# Editing a minibinder against a DUF4180 domain-containing protein

The target is a DUF4180 domain-containing protein from Burkholderiaceae.

Target sequence: MDYRLTLIGSHRVLIQSECASPVKQEHDALDLIMLARRHRADYLVVRAQSLHHEFYRLDSGFAGAFLQKLMNYGIRIAVVGNIDEWLARSNAFREFVLESNSGKSVWFIATEQDLMSKLSA

Starting binder sequence: MRRRMSRRQREDLIRMLEIELKKVEGEPLTEEERRFVRENPELEGYAKLAVLIASGGNPALAPAAIERKLRALRRAQ

The predicted pose of the binder on its target:
């Protein structure tokens, strides 16, 4: 119910539903990892609005701890939705997003349409 | 939307990445280095994430990833 398995191109993608519980703490990554492994998913998609605001504050350590756990298990993640507020508030966060988007492990994407295009390529 | 990193910003990032390298290699930090980290928590957060992305989360690759970023930053003008 909270997450749905979807096939996009060659990827098994676990997509957060609109009614899913928010990601409140960095160690919630462990529950998502177990779910992704159960479904043999290699991608996790979460809504930008479901991540606790501390994810977006680099001095909190939330993003680092959360993403490290996902990476330890080979799970890639896309954060889908509007993050303009956070990009405007922090130059460091903006640089992190640019660096993440140039790689393969962590993506910040504005819309589901853009996500579908990126994964089908 | 964002311009290239200023000289001061680049120098601070180089310093923070040098500190991250010491940490991953198990070397103790000086008091000056610990103070720099405490005074720059957002930069520390960014540096850790940049290393995480560059190493793919593999701690064995972290020193090489940091050294590559340092070389790139030191060459940039």
């Amino acid at each position: 119910m909270d997450y749905r398995l979807t096939l996009i191109g060659s990827h098994r993608v676990l997509i957060q539903s609109e009614c899913a519980s928010p990601v409140k703490q960095e160690h919630d990554a462990l529950d998502l990892i177990m779910l992704a492994r159960r479904h043999r998913a290699d991608y996790l998609v979460v809504r930008a609005q479901s991540l606790h605001h501390e994810f977006y504050r680099l001095d909190s350590g939330f993003a680092g701890a959360f993403l490290q756990k996902l990476m330890n298990y080979g799970i890639r993640i896309a954060v889908v939705g509007n993050i303009d507020e956070w990009l405007a508030r922090s130059n460091a966060f903006r640089e992190f997003v640019l660096e993440s988007n140039s790689g393969k492990s962590v993506w910040f994407i504005a819309t589901e349409q853009d996500l579908m295009s990126k994964l089908s390529a | 939307m964002r311009r290239r990193m200023s000289r001061r910003q680049r120098e601070d990032l180089i310093r923070m990445l040098e500190i991250e390298l010491k940490k991953v290699e198990g070397e103790p930090l000086t008091e000056e280095e610990r103070r720099f980290v405490r005074e720059n928590p957002e930069l520390e957060g960014y540096a850790k994430l940049a290393v995480l992305i560059a190493s793919g989360g593999n701690p064995a690759l972290a020193p090489a990833a940091i050294e590559r970023k340092l070389r790139a930053l030191r060459r940039a003008q």

All structures and outcomes here are computed predictions, and none has been tested by experiment.

## Mutant 1: R2->L/P41->I

Carrying R2->L/P41->I, the binder is predicted to bind less well than the starting design, which remains the reference. In a binder loop, R2 hydrogen-bonds to target N91 and lies against target R94 despite their shared charge, whereas L2 finds no lasting partner. In binder helix 3, I41 meets target D59 just as P41 does. The lost loop contacts may explain the decline, but the two edits are not separated.

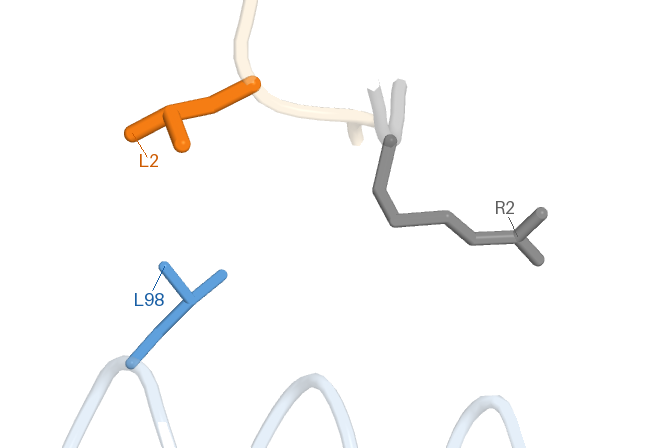
R2->L near target L98, with the old binder laid onto the new pose, the old side chain gray, the new one orange and the target residue blue. Only one of the repeated predictions is pictured each time, with dashes for its possible hydrogen bonds; only those that persist from model to model count as bonds in the text.

## Mutant 2: L49->I/I53->M

The L49->I/I53->M mutant looks, as modelled, like a far worse binder than the reference. Both edits sit in helix 3. Binder L49 rests against target L58, A63, G64 and F96, and I49 gives up L58. Binder M53 keeps target V106 but trades F96 for M71. Both positions stay hydrophobic, which suggests that side-chain shape matters at one or both.

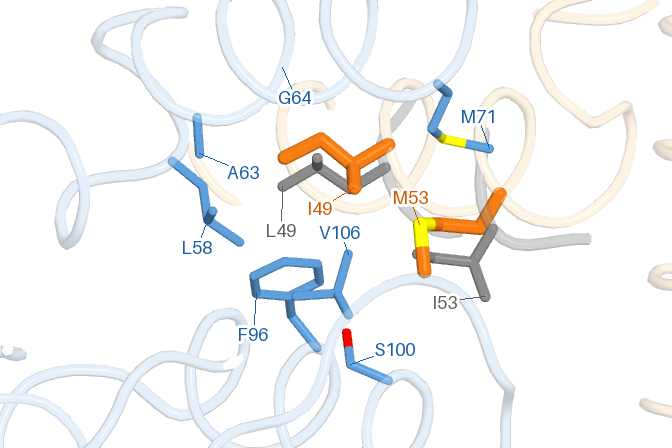
L49->I/I53->M among target L58, A63, G64, M71, F96 and V106.

## Mutant 3: A50->L/L52->K

With A50->L/L52->K, affinity is expected to fall far below that of the reference. In helix 3, binder L50 makes fuller contact with target E99 than alanine does. Binder L52 covers target L67, Q68 and M71, while K52 touches G64 and hydrogen-bonds to Q68. Binder Y46 also loses its hydrogen bond to target E99. Replacing hydrophobic contacts with a charge is a plausible cost, though the extra bulk at position 50 may contribute.

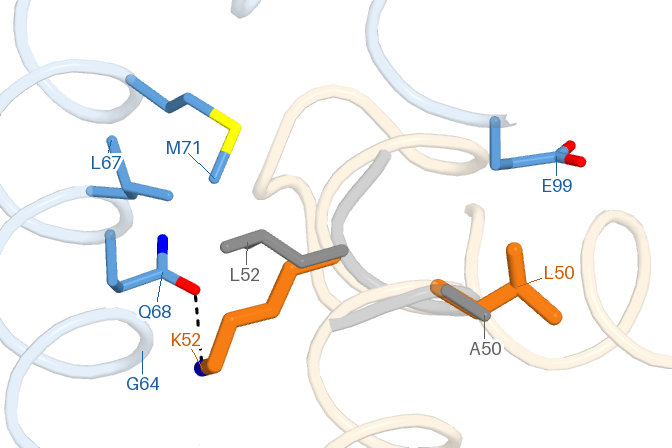
A50->L/L52->K beside target G64, L67, Q68, M71 and E99.

## Mutant 4: I53->L

Carrying I53->L, the binder improves on the reference in predicted binding. Binder L53 retains isoleucine's contacts with target F96 and V106 and adds E99 and S100, while binder Y46 now reaches target L58. Leucine is the same size as isoleucine but branches farther from the backbone, which may fit this surface better. This mutant becomes the reference.

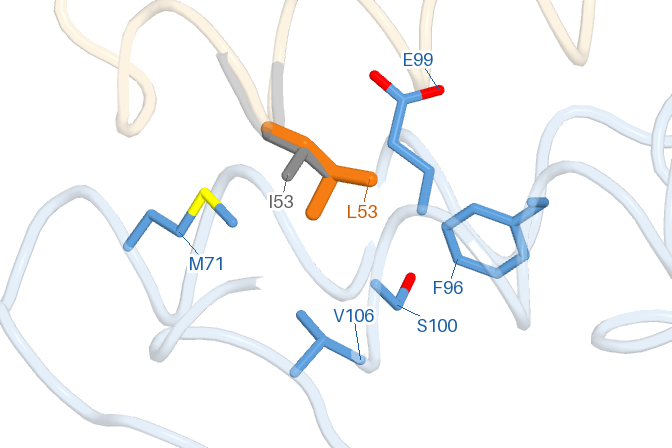
I53->L among target M71, F96, E99, S100 and V106.

## Mutant 5: L49->D/L52->T

The L49->D/L52->T mutant is predicted to be a much poorer binder than the reference. The two binder leucines cover a largely nonpolar patch that includes target L58, L67, M71 and F96. The mutant cannot be placed reliably on the target, so its contacts are unknown. A carboxylate and a short polar side chain probably suit this patch badly, since burying them means stripping away water.

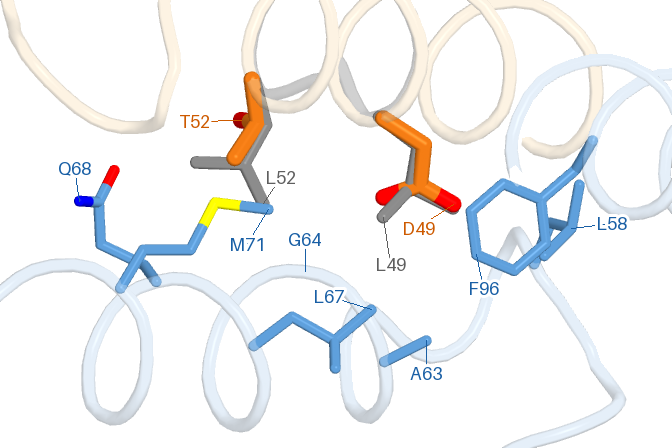
L49->D/L52->T laid onto the earlier design's pose, with target L58, A63, G64, L67, Q68, M71 and F96.

## Mutant 6: G56->A

With G56->A, predicted affinity stays about where it is. This binder loop position only grazes target M71, whether it holds glycine or alanine. The added methyl group seems to gain nothing, and the reference keeps G56.

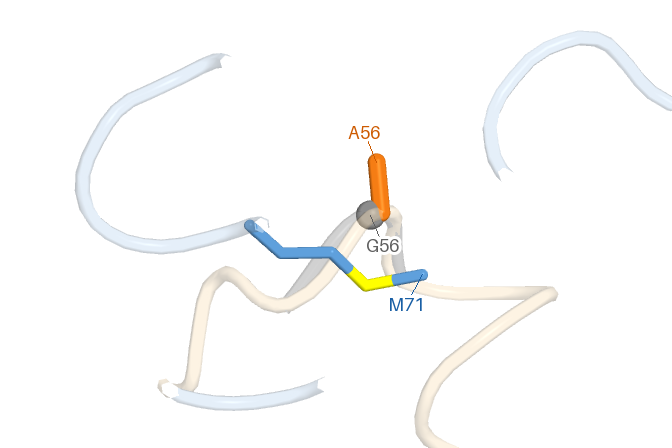
G56->A next to target M71.

## Mutant 7: L52->A

Carrying L52->A, the binder is weaker than the reference in modelled binding. Binder A52 still meets target Q68 but no longer reaches L67 or M71. Binder L53 picks up target M71, apparently without making up the loss. This single edit suggests that position 52 needs enough nonpolar length to span that part of the target helix.

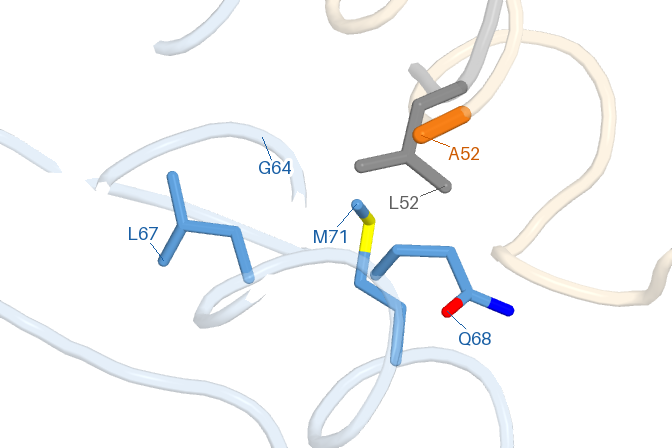
L52->A facing target G64, L67, Q68 and M71.

## Mutant 8: R3->W/Q9->E

The R3->W/Q9->E mutant looks like a better binder than the reference in the prediction. Binder loop residue R3 hydrogen-bonds to target N91 but holds its positive charge near target R94. W3 instead lies against target N91, A92 and E95, with a backbone hydrogen bond to E95. In binder helix 1, Q9 only skims target N91 and E9 has no consistent contact. A broad, neutral ring replacing a repelled charge is the likelier source of the gain, though this pair cannot establish that. Both edits enter the reference.

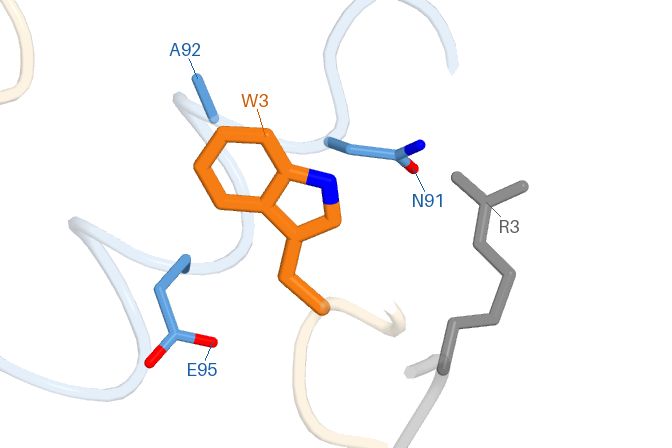
R3->W with target N91, A92 and E95, the old binder laid onto the new pose.

## Mutant 9: R2->L/W3->R

With R2->L/W3->R, affinity is expected to decrease from that of the reference. Binder position 2 is marginal to the interface before and after. The restored R3 hydrogen-bonds to target N91 and R94, but it loses the ring's packing and again brings like charges together. Binder E9 is still present, so the result supports a role for W3, with the caveat that position 2 changes too.

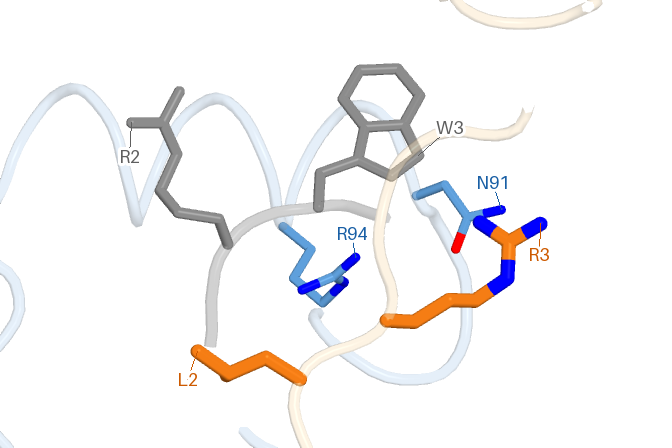
R2->L/W3->R with target N91 and R94, the old binder laid onto the new pose.

## Mutant 10: R4->T

Carrying R4->T, the binder is essentially unchanged in predicted binding. Binder R4, in the same loop as W3, has no persistent target contact, and T4 merely brushes target E95. Neither side chain appears to contribute much, and the reference keeps R4.

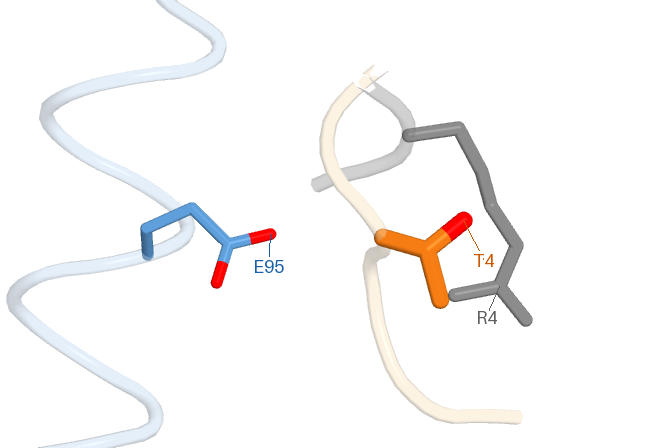
R4->T near target E95.

## Mutant 11: L53->Y

The L53->Y mutant is modelled as a far worse binder than the reference. Binder Y53 keeps target F96 and V106, but exchanges E99 and S100 for L67, M71 and S105. The backbone hydrogen bond between binder G57 and target Q68 disappears. The ring may be too bulky for the space leucine fills, disturbing the neighbouring binder loop.

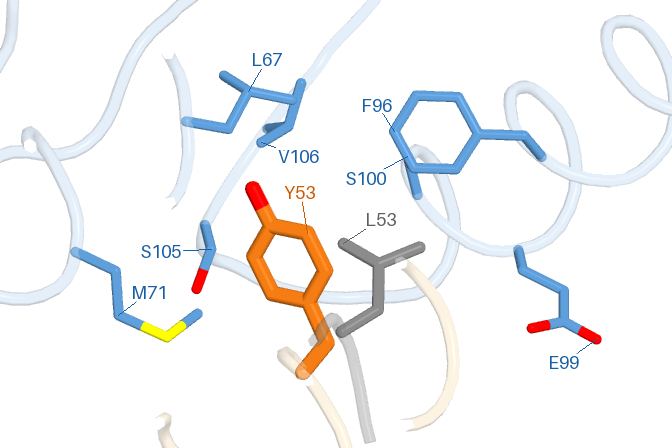
L53->Y among target L67, M71, F96, E99, S100, S105 and V106.

## Mutant 12: Y46->H/G56->V

With Y46->H/G56->V, computed affinity falls below that of the reference. In helix 3, binder H46 preserves tyrosine's contacts with target A92, E95 and F96 and its hydrogen bond to E99, but loses L58. Binder V56 only skirts target M71 and S105. The smaller, more polar ring may be responsible, or valine may strain a loop that accommodates glycine.

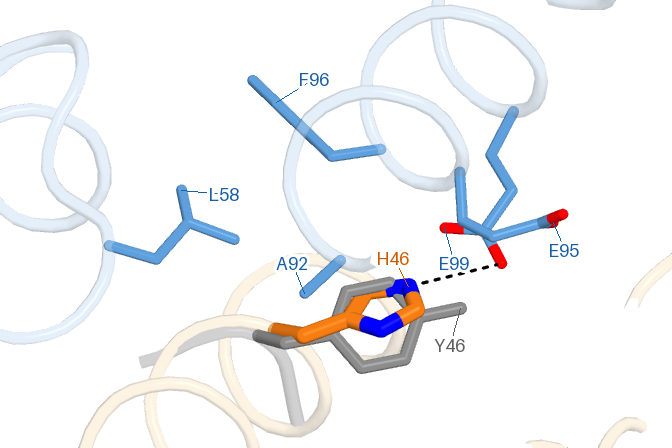
Y46->H with target L58, A92, E95, F96 and E99.

## Mutant 13: L53->F

Carrying L53->F, the binder is greatly impaired in predicted binding relative to the reference. Like tyrosine, binder F53 leaves target E99 and S100 for L67 and M71. Binder E42 and Y46 both lose target L58, and E42 comes near the like charge of target D59. Since both rings fare badly, aromatic bulk is a likelier problem than the tyrosine hydroxyl.

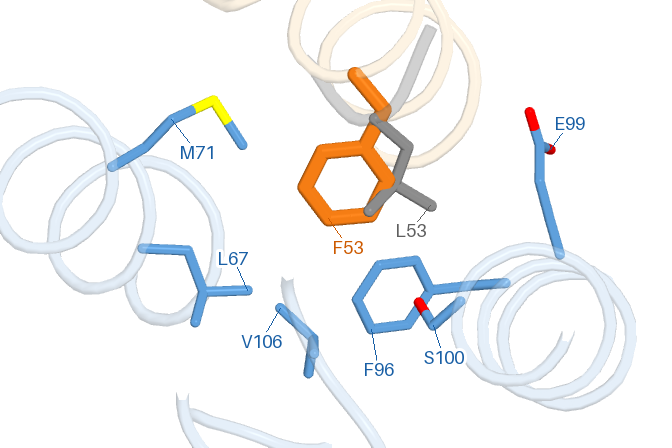
L53->F among target L67, M71, F96, E99, S100 and V106.

## Mutant 14: E42->D

The E42->D mutant looks, by computation, like a much weaker binder than the reference. In helix 3, binder E42 hydrogen-bonds to target S90 and leans on L58 and A92. D42 loses all of these and sits near the negative charge of target D59, while binder Y46 loses target L58 and A92. Glutamate's extra methylene probably supplies the reach needed to get to target S90.

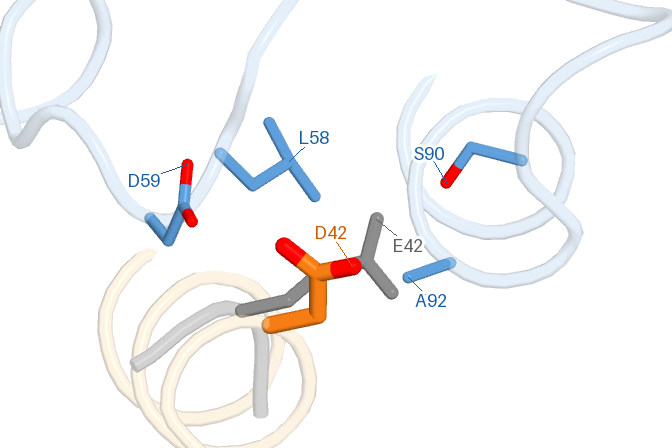
E42->D with target L58, D59, S90 and A92.

## Mutant 15: Y46->N

With Y46->N, affinity is predicted to drop sharply from that of the reference. Binder N46 touches target A92 and hydrogen-bonds to its backbone, but gives up target L58, E95, F96 and E99. The new hydrogen bond appears to be a poor exchange for the surface that the ring covers.

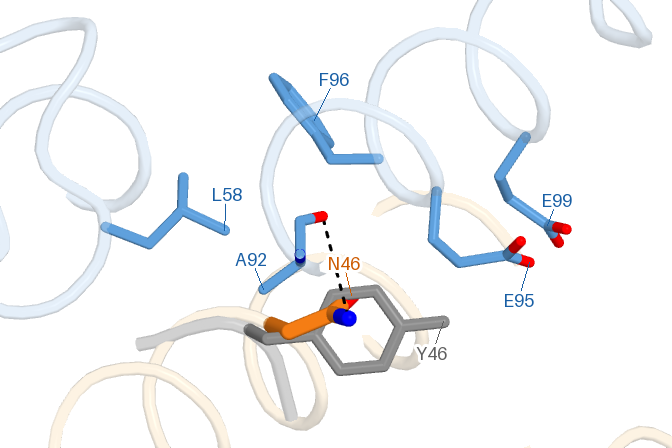
Y46->N beside target L58, A92, E95, F96 and E99.

## Mutant 16: Y46->D

Carrying Y46->D, the binder is expected to bind far less well than the reference. No trustworthy arrangement of the complex emerges, so there are no new contacts to interpret. Aspartate would remove the ring from target L58 and F96 and put a negative charge near target E95 and E99, both plausible penalties.

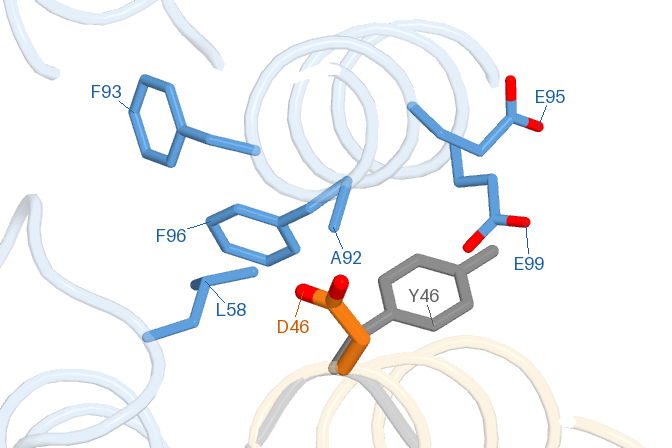
Y46->D laid onto the earlier design's pose, with target L58, A92, F93, E95, F96 and E99.

## Mutant 17: R2->G/Y46->L

The R2->G/Y46->L mutant looks, as modelled, like a better binder than the reference. Binder L46 keeps target L58, A92, E95 and F96, giving up the hydrogen bond to E99. Histidine keeps that bond and loses target L58 in a poorer mutant, so nonpolar contact seems the more valuable feature. Binder G2 makes no regular contact, but binder W3 gains a hydrogen bond to target N91 and a contact with R94, and binder M5 meets target E95. Glycine may let the loop settle, so neither edit takes sole credit. Both are carried forward.

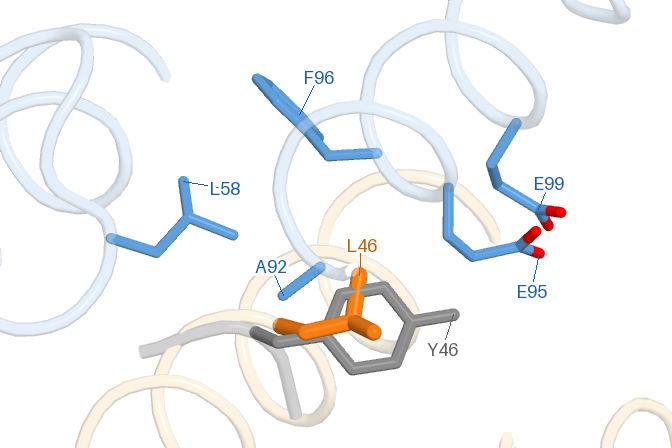
Y46->L with target L58, A92, E95, F96 and E99.

## The design with R2->G/R3->W/Q9->E/Y46->L/I53->L

Mutant 17 is the best design overall. It is predicted to bind far better than the starting design, and its interface is modelled with confidence.

Final binder sequence: MGWRMSRREREDLIRMLEIELKKVEGEPLTEEERRFVRENPELEGLAKLAVLLASGGNPALAPAAIERKLRALRRAQ

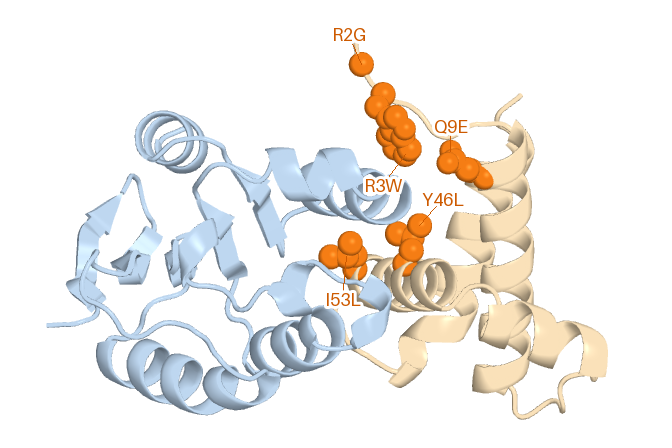
The whole final complex, with the target pale blue, the binder pale orange and the side chains that differ from the start as orange spheres.

## What this target wants from a binder

The predictions favor a leucine-rich face on binder helix 3. Binder L46 and L49 share target L58 and F96, binder L52 spans target L67, Q68 and M71, and binder L53 fits against target F96, E99, S100 and V106. Shape appears especially important at position 53, where leucine does better than isoleucine and far better than phenylalanine or tyrosine. The case for leucine at 46 and 49 rests partly or wholly on paired edits.

Around this face, the predictions favor glutamate at binder position 42, long enough to reach target S90, and a broad, neutral tryptophan at position 3, which ends up against target N91, R94, E95 and L98. The final design also has a hydrogen bond from binder E9 to target N91, a backbone hydrogen bond from binder G57 to target Q68 and a salt bridge from binder K69 to target E99, though no edit isolates their value. Binder positions 4 and 56 are indifferent to the single edits tried.

The changes to avoid in the binder are small polar or charged residues at 46, and probably at 49 and 52, along with shorter side chains at 42 or 52, aromatic rings at 53 and, less certainly, a positive charge at 3 beside target R94.